Scientist: The target is a thioredoxin family protein from Peribacillus, with this sequence: MSIHSFSLEQLQQNILDNEIYGIYIYTPICGTCQVASKMLTVVESMLHELKVERIDLNFLPDLANHYKIESVPCFLLFENGTLKERIYAFQSVPDLYTKLNR

The starting minibinder is: DNMTALEKFLLLIRELDEQGMSEKQMRRRFKRFFVAYVLGIDEDDEALQRALNGDLEDADEDIKIFLVLADQMFDFALELYREMKAQQ

In silico complex, binder last:
Amino acid sequence: MSIHSFSLEQLQQNILDNEIYGIYIYTPICGTCQVASKMLTVVESMLHELKVERIDLNFLPDLANHYKIESVPCFLLFENGTLKERIYAFQSVPDLYTKLNR
Amino acid sequence: DNMTALEKFLLLIRELDEQGMSEKQMRRRFKRFFVAYVLGIDEDDEALQRALNGDLEDADEDIKIFLVLADQMFDFALELYREMKAQQ
């Protein structure tokens, strides 16, 4: 039930409602998405203010056009409603932590 | 508890350093703590202990992945700890 999908409208409201908000975009057939998600899990444990929503792009395809997402995995970081980071390369946990630590 | 995971990692490294452990000894203890912490399992978990001892052929994929990430985090946390200590 709660794993279905968010509407784009709901995500946009969440972006506005949170000082720091992240959207992790993946698909089930994406080979590198498993490791990237695990890296993100570690970073989430180190950044208490960061709220992350994980979105299966198959359930919200309009997201790709709206935010111009070119590939998965992709992480979008919003600060006070403004897109601050767009990440396609998940190089290491420390690198990811440094980019998301606001 | 309000302590971030990074703060917990730094505290562990400090405690191990104060006990006089070598970097190799600290790394093994850190990796044990880290993987157990992230997976929500016991530090004495048999599968984790086997993987820490190098028995990776039949190891759980999650344990193997988080052991790699644990090495990354240890290097980062140790460097940060040493920088903080040097500023004392």
């Amino acid at each position: 039930m709660s794993i279905h999908s968010f509407s784009l409208e709901q995500l946009q409201q969440n972006i506005l409602d949170n000082e720091i908000y992240g959207i992790y975009i993946y698909t089930p057939i994406c080979g590198t998405c498993q490791v990237a998600s695990k890296m993100l899990t570690v970073v989430e444990s180190m950044l208490h203010e960061l709220k992350v929503e994980r979105i299966d792009l198959n359930f919200l395809p309009d997201l790709a056009n709206h935010y111009k997402i070119e590939s998965v995995p992709c992480f979008l970081l919003f600060e006070n409603g403004t897109l601050k980071e767009r990440i396609y390369a998940f190089q290491s946990v420390p690198d990811l932590y440094t980019k998301l630590n606001r | 508890d309000n302590m971030t995971a990074l703060e917990k990692f730094l505290l562990l490294i400090r405690e191990l350093d104060e006990q006089g452990m070598s970097e190799k000894q600290m790394r093994r203890r850190f990796k044990r703590f880290f993987v157990a912490y992230v997976l929500g399992i016991d530090e004495d978990d048999e599968a984790l202990q086997r993987a820490l001892n190098g028995d990776l052929e039949d190891a759980d994929e999650d344990i193997k992945i988080f052991l790699v990430l644990a090495d990354q985090m240890f290097d980062f946390a140790l460097e940060l700890y040493r920088e903080m200590k040097a500023q004392q």

Colleague: All the structures and binding effects we discuss are computed predictions, not measurements.

Scientist: What does the first trial, T4Y+F76M in the binder, do?

Colleague: It is predicted to weaken binding greatly, so the starting design stays. Originally, the binder's loop residue Thr4 rests against target Met46 and His48, and Phe76 in helix 4 meets target Pro94 and Tyr97. The variant cannot be placed reliably on the target, and this trial cannot separate the two replacements.

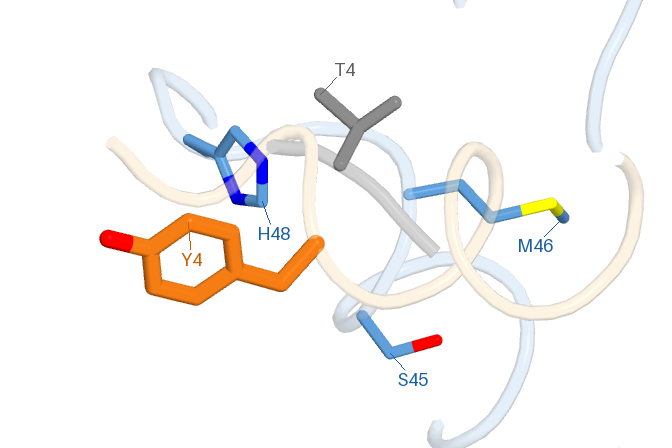
T4Y near target Ser45, Met46 and His48, with the old side chain gray, the new one orange and target residues blue. The close-ups each come from a single predicted structure, whose polar contacts are dashed; the description keeps to bonds found in a majority of the models.

Scientist: What about M21L+A70G?

Colleague: That pair is predicted to strengthen binding and is carried forward. Neither binder position, 21 in a loop or 70 in helix 4, touches the target consistently before or after, so the contacts don't explain the gain.

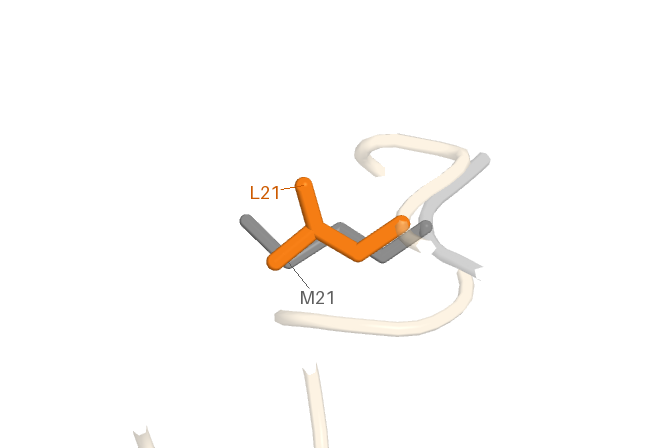
M21L, with no target residue near enough to draw.

Scientist: And F34V+I65L?

Colleague: Predicted binding weakens sharply, and both are discarded. Binder Phe34 in helix 2 had covered target Val42, while Ile65 in helix 4 lay against target Lys38. Shrinking one and reshaping the other may spoil that fit, but no dependable arrangement emerges to inspect.

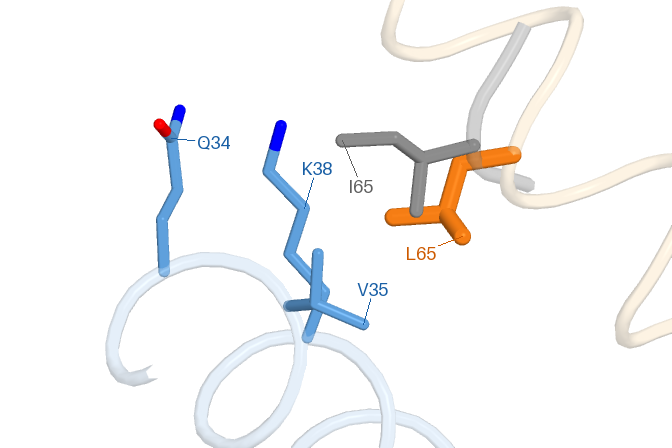
I65L beside target Gln34, Val35 and Lys38.

Scientist: How does T4Y fare alone?

Colleague: It is predicted to weaken binding greatly and is dropped. Tyrosine keeps threonine's contact with target His48 but loses Met46, and binder Met73 separates from target Val42 and Val93. The bulky ring may shift how the whole binder sits.

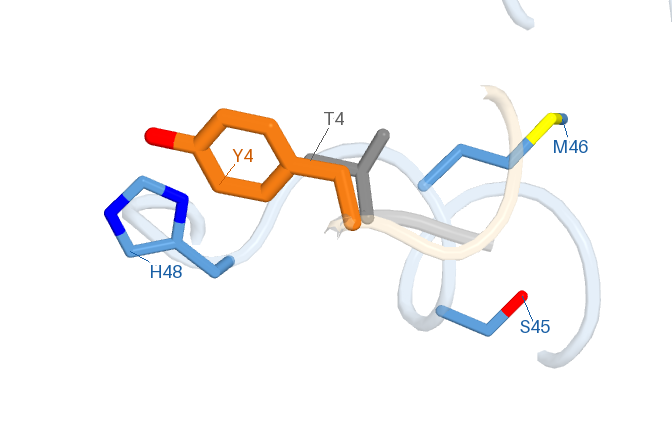
T4Y beside target Ser45, Met46 and His48.

Scientist: What happens with Q19A?

Colleague: Predicted binding is essentially unchanged, so Gln19 stays. Neither side chain at this helix 1 position has a lasting contact with the target, which probably explains the indifference.

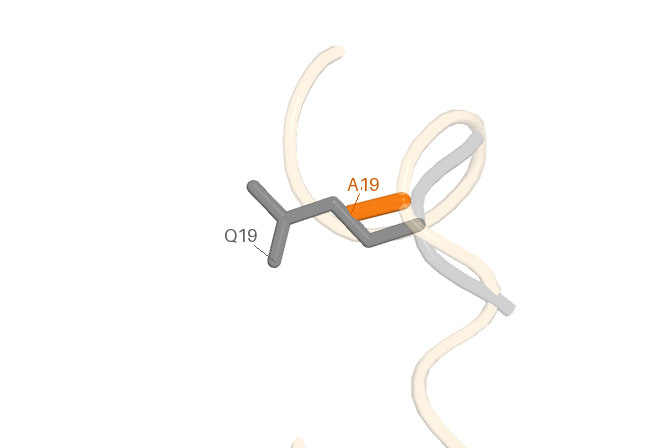
Q19A, with no target residue within drawing range.

Scientist: And T4N?

Colleague: This replacement is predicted to strengthen binding and joins the best design so far. Asparagine meets target Met46 and His48 just as threonine does, so the contacts give no clear reason. Given tyrosine's result, a compact polar side chain seems to suit this loop.

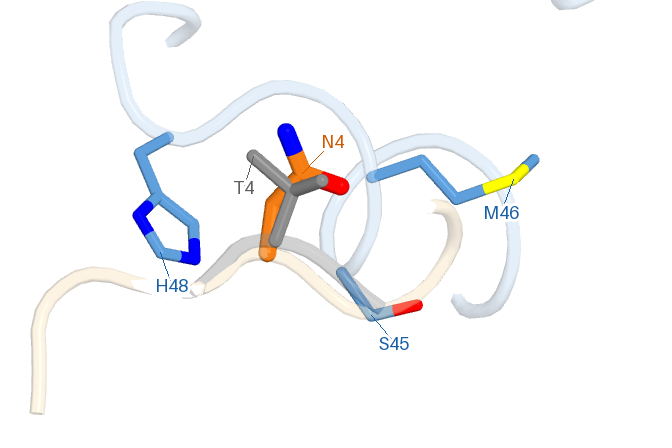
T4N alongside target Ser45, Met46 and His48.

Scientist: What does F9N do?

Colleague: It weakens predicted binding, so Phe9 remains. In helix 1, that ring leans on target Met46, whereas asparagine finds no stable partner. Binder Ile65 gains target Val35, but binder Ala5, Leu6 and Gln72 lose target Met46, Tyr97 and Pro94, respectively. A small amide is probably a poor cover for the greasy methionine.

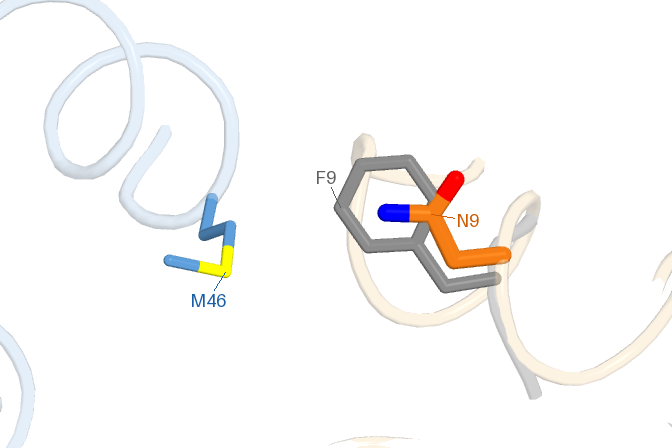
F9N next to target Met46.

Scientist: How about N4Y+I65Q?

Colleague: A large weakening of binding is predicted, and neither is kept. Binder Asn4 had touched target Met46 and His48, and Ile65 target Lys38; the variant's placement is uncertain. Tyrosine at position 4 is already suspect, but glutamine's share is unknown.

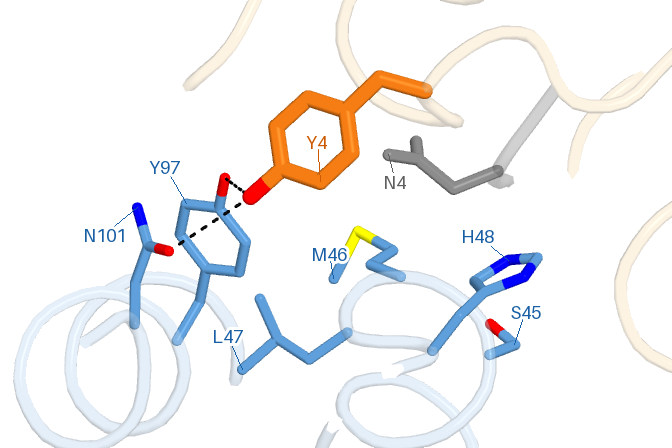
N4Y among target Ser45, Met46, Leu47, His48, Tyr97 and Asn101.

Scientist: What comes of F34K?

Colleague: Binding is predicted to weaken severely, so Phe34 stays. Its ring had rested on target Val42, and with lysine the modelled complex becomes unreliable. A flexible, charged side chain presumably cannot replace a broad nonpolar face against valine.

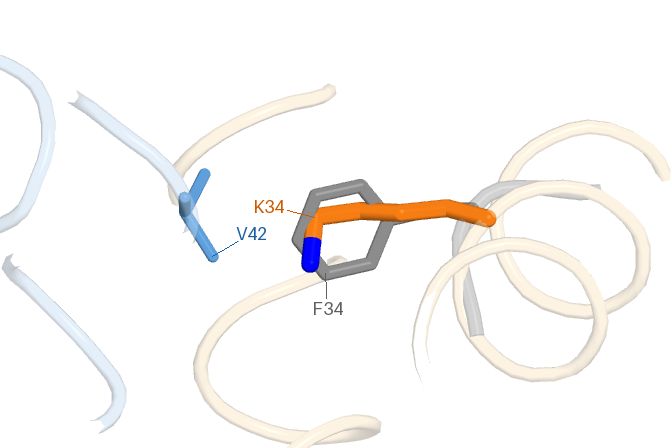
F34K next to target Val42.

Scientist: And Q72W?

Colleague: That is also predicted to weaken binding greatly and is set aside. Binder Gln72 in helix 4 lies against target Ser92 and Pro94 and hydrogen-bonds to the backbone of Val93. Tryptophan yields no trustworthy placement, perhaps because its rigid ring crowds the site and cannot reproduce that bond's geometry.

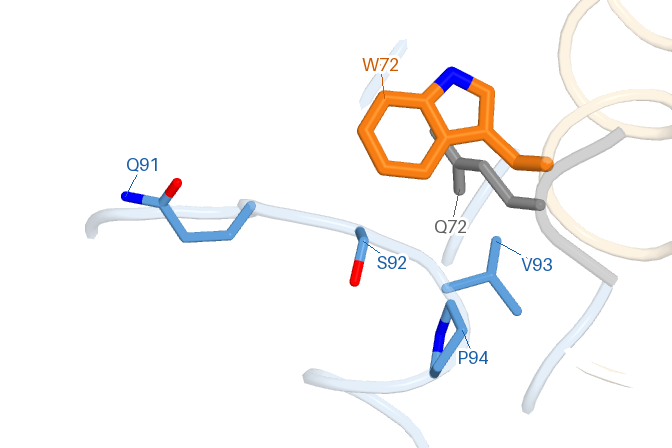
Q72W near target Gln91, Ser92, Val93 and Pro94.

Scientist: What does the trial of M3F+F66L give?

Colleague: Much weaker predicted binding, so both are dropped. Binder loop position 3 loses its faint touch on target His48. In helix 4, Phe66 had spanned target Lys38 and Val42, while leucine only grazes Lys38. Binder Gln72 also loses target Pro94, and binder Met73 loses target Val42 and Val93. Leucine may lack the necessary reach, though either replacement could contribute.

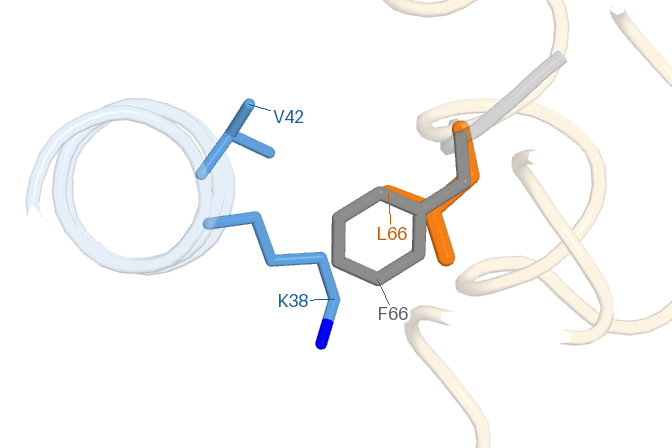
F66L beside target Lys38 and Val42.

Scientist: What about F76A?

Colleague: It is predicted to weaken binding sharply, and Phe76 is retained. The ring reaches target Pro94 and Tyr97, but alanine reaches only Pro94. Binder Asn4, Leu6 and Gln72 also lose target Met46, Tyr97 and Pro94, respectively. Aromatic rings fit well against proline and tyrosine, and this one may steady the surrounding interface.

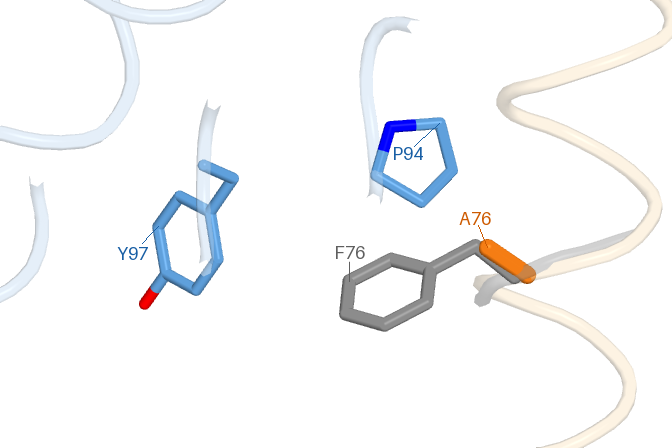
F76A beside target Pro94 and Tyr97.

Scientist: And V38M+L69F?

Colleague: Together they are predicted to strengthen binding, and both enter the best design so far. In helix 2, binder Val38 only brushed target Val42, while the longer methionine settles against Thr41 and Val42. In helix 4, Phe69 keeps leucine's target partners, Lys38, Met39 and Val93. Binder Ala5 loses target Met46, and binder Met73 loses target Val42. Fuller nonpolar coverage may outweigh those losses, but neither replacement can be credited alone.

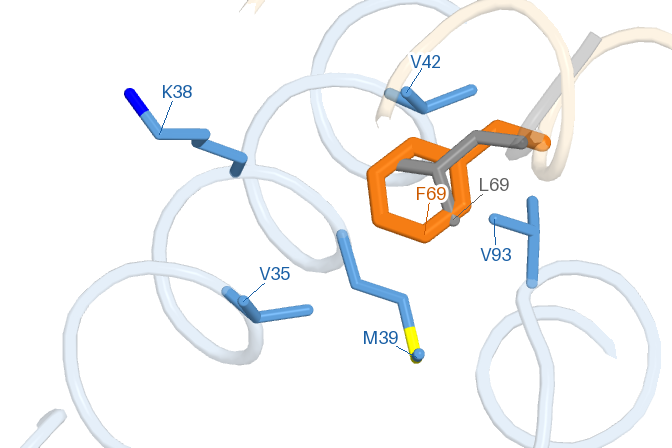
L69F among target Val35, Lys38, Met39, Val42 and Val93.

Scientist: What does I65L do by itself?

Colleague: Predicted binding stays about level, so Ile65 remains. Leucine keeps target Lys38 and adds Val35, showing that an added contact need not help. This points to F34V as the likelier problem in F34V+I65L, although the surrounding design has since changed.

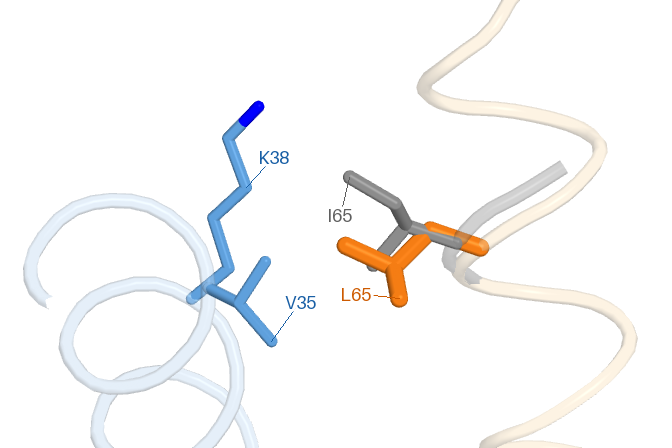
I65L near target Val35 and Lys38.

Scientist: How about E23K+F66Y?

Colleague: Little change in binding is predicted, and neither is adopted. Binder position 23 in helix 2 has no regular target partner with either charge. Tyr66 meets target Lys38 and Val42 as phenylalanine does, consistent with the shared ring providing the fit.

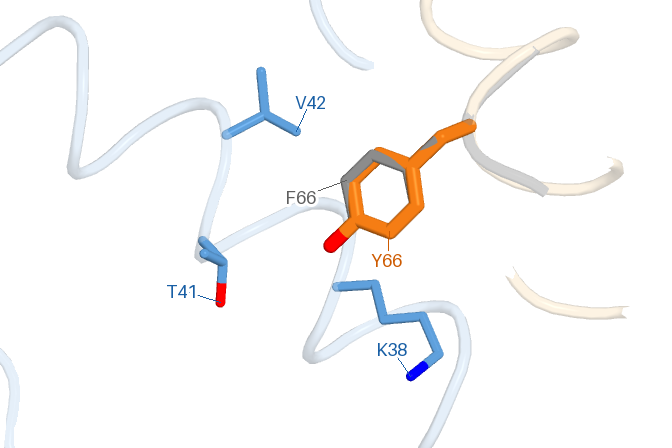
F66Y near target Lys38, Thr41 and Val42.

Scientist: And L6M+M38A?

Colleague: The pair is predicted to weaken binding and is discarded. In helix 1, binder Met6 preserves leucine's contacts with target Met46 and Tyr97, but binder Ala38 gives up target Thr41 and Val42. Binder Ala5 regains target Met46, and binder Met73 picks up target Pro94. Shortening position 38 is the plausible cause, though it isn't isolated.

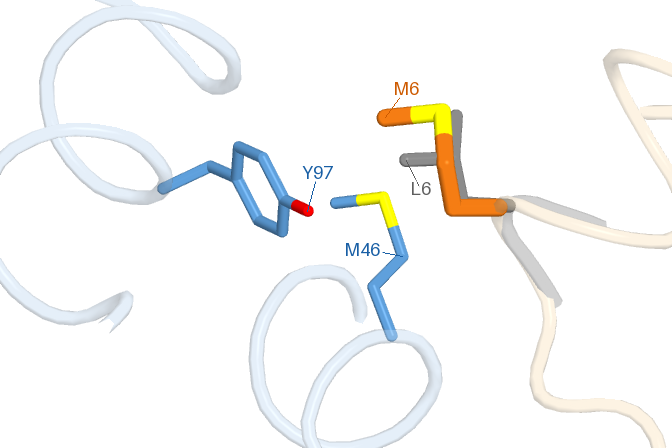
L6M beside target Met46 and Tyr97.

Scientist: Which design is best overall?

Colleague: The one carrying T4N+M21L+V38M+L69F+A70G. It is predicted to bind far better than the starting design, with a confidently modelled interface. Its sequence is: DNMNALEKFLLLIRELDEQGLSEKQMRRRFKRFFVAYMLGIDEDDEALQRALNGDLEDADEDIKIFLVFGDQMFDFALELYREMKAQQ

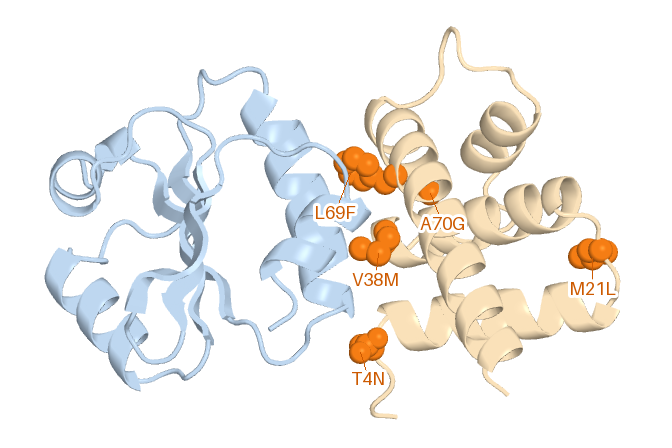
The final complex, with the target pale blue, the binder pale orange and side chains that differ from the start as orange spheres.

Scientist: So what does this target want from a binder?

Colleague: The predictions favor broad hydrophobic coverage of its helical surface. Binder Phe34, Met38, Phe66 and Phe69 supply rings or long nonpolar chains over target Lys38, Met39, Thr41 and Val42. Binder Leu6, Phe9 and Met73 surround target Met46, while aromatic Phe76 covers target Pro94 and Tyr97.

Polar contacts complete the final model. Binder Asn4, Ala5 and Gln72 hydrogen-bond to the target backbone at Met46, Ser45 and Val93, respectively, with Ala5 using its own backbone. Binder Asp62 forms a salt bridge with target Lys38.

On the binder, leucine at 65 and tyrosine at 66 appear tolerated. The predictions favor keeping the amides at 4 and 72 and avoiding bulky rings there, and they disfavor trading the phenylalanines at 9, 34 and 76 for polar, charged or tiny side chains.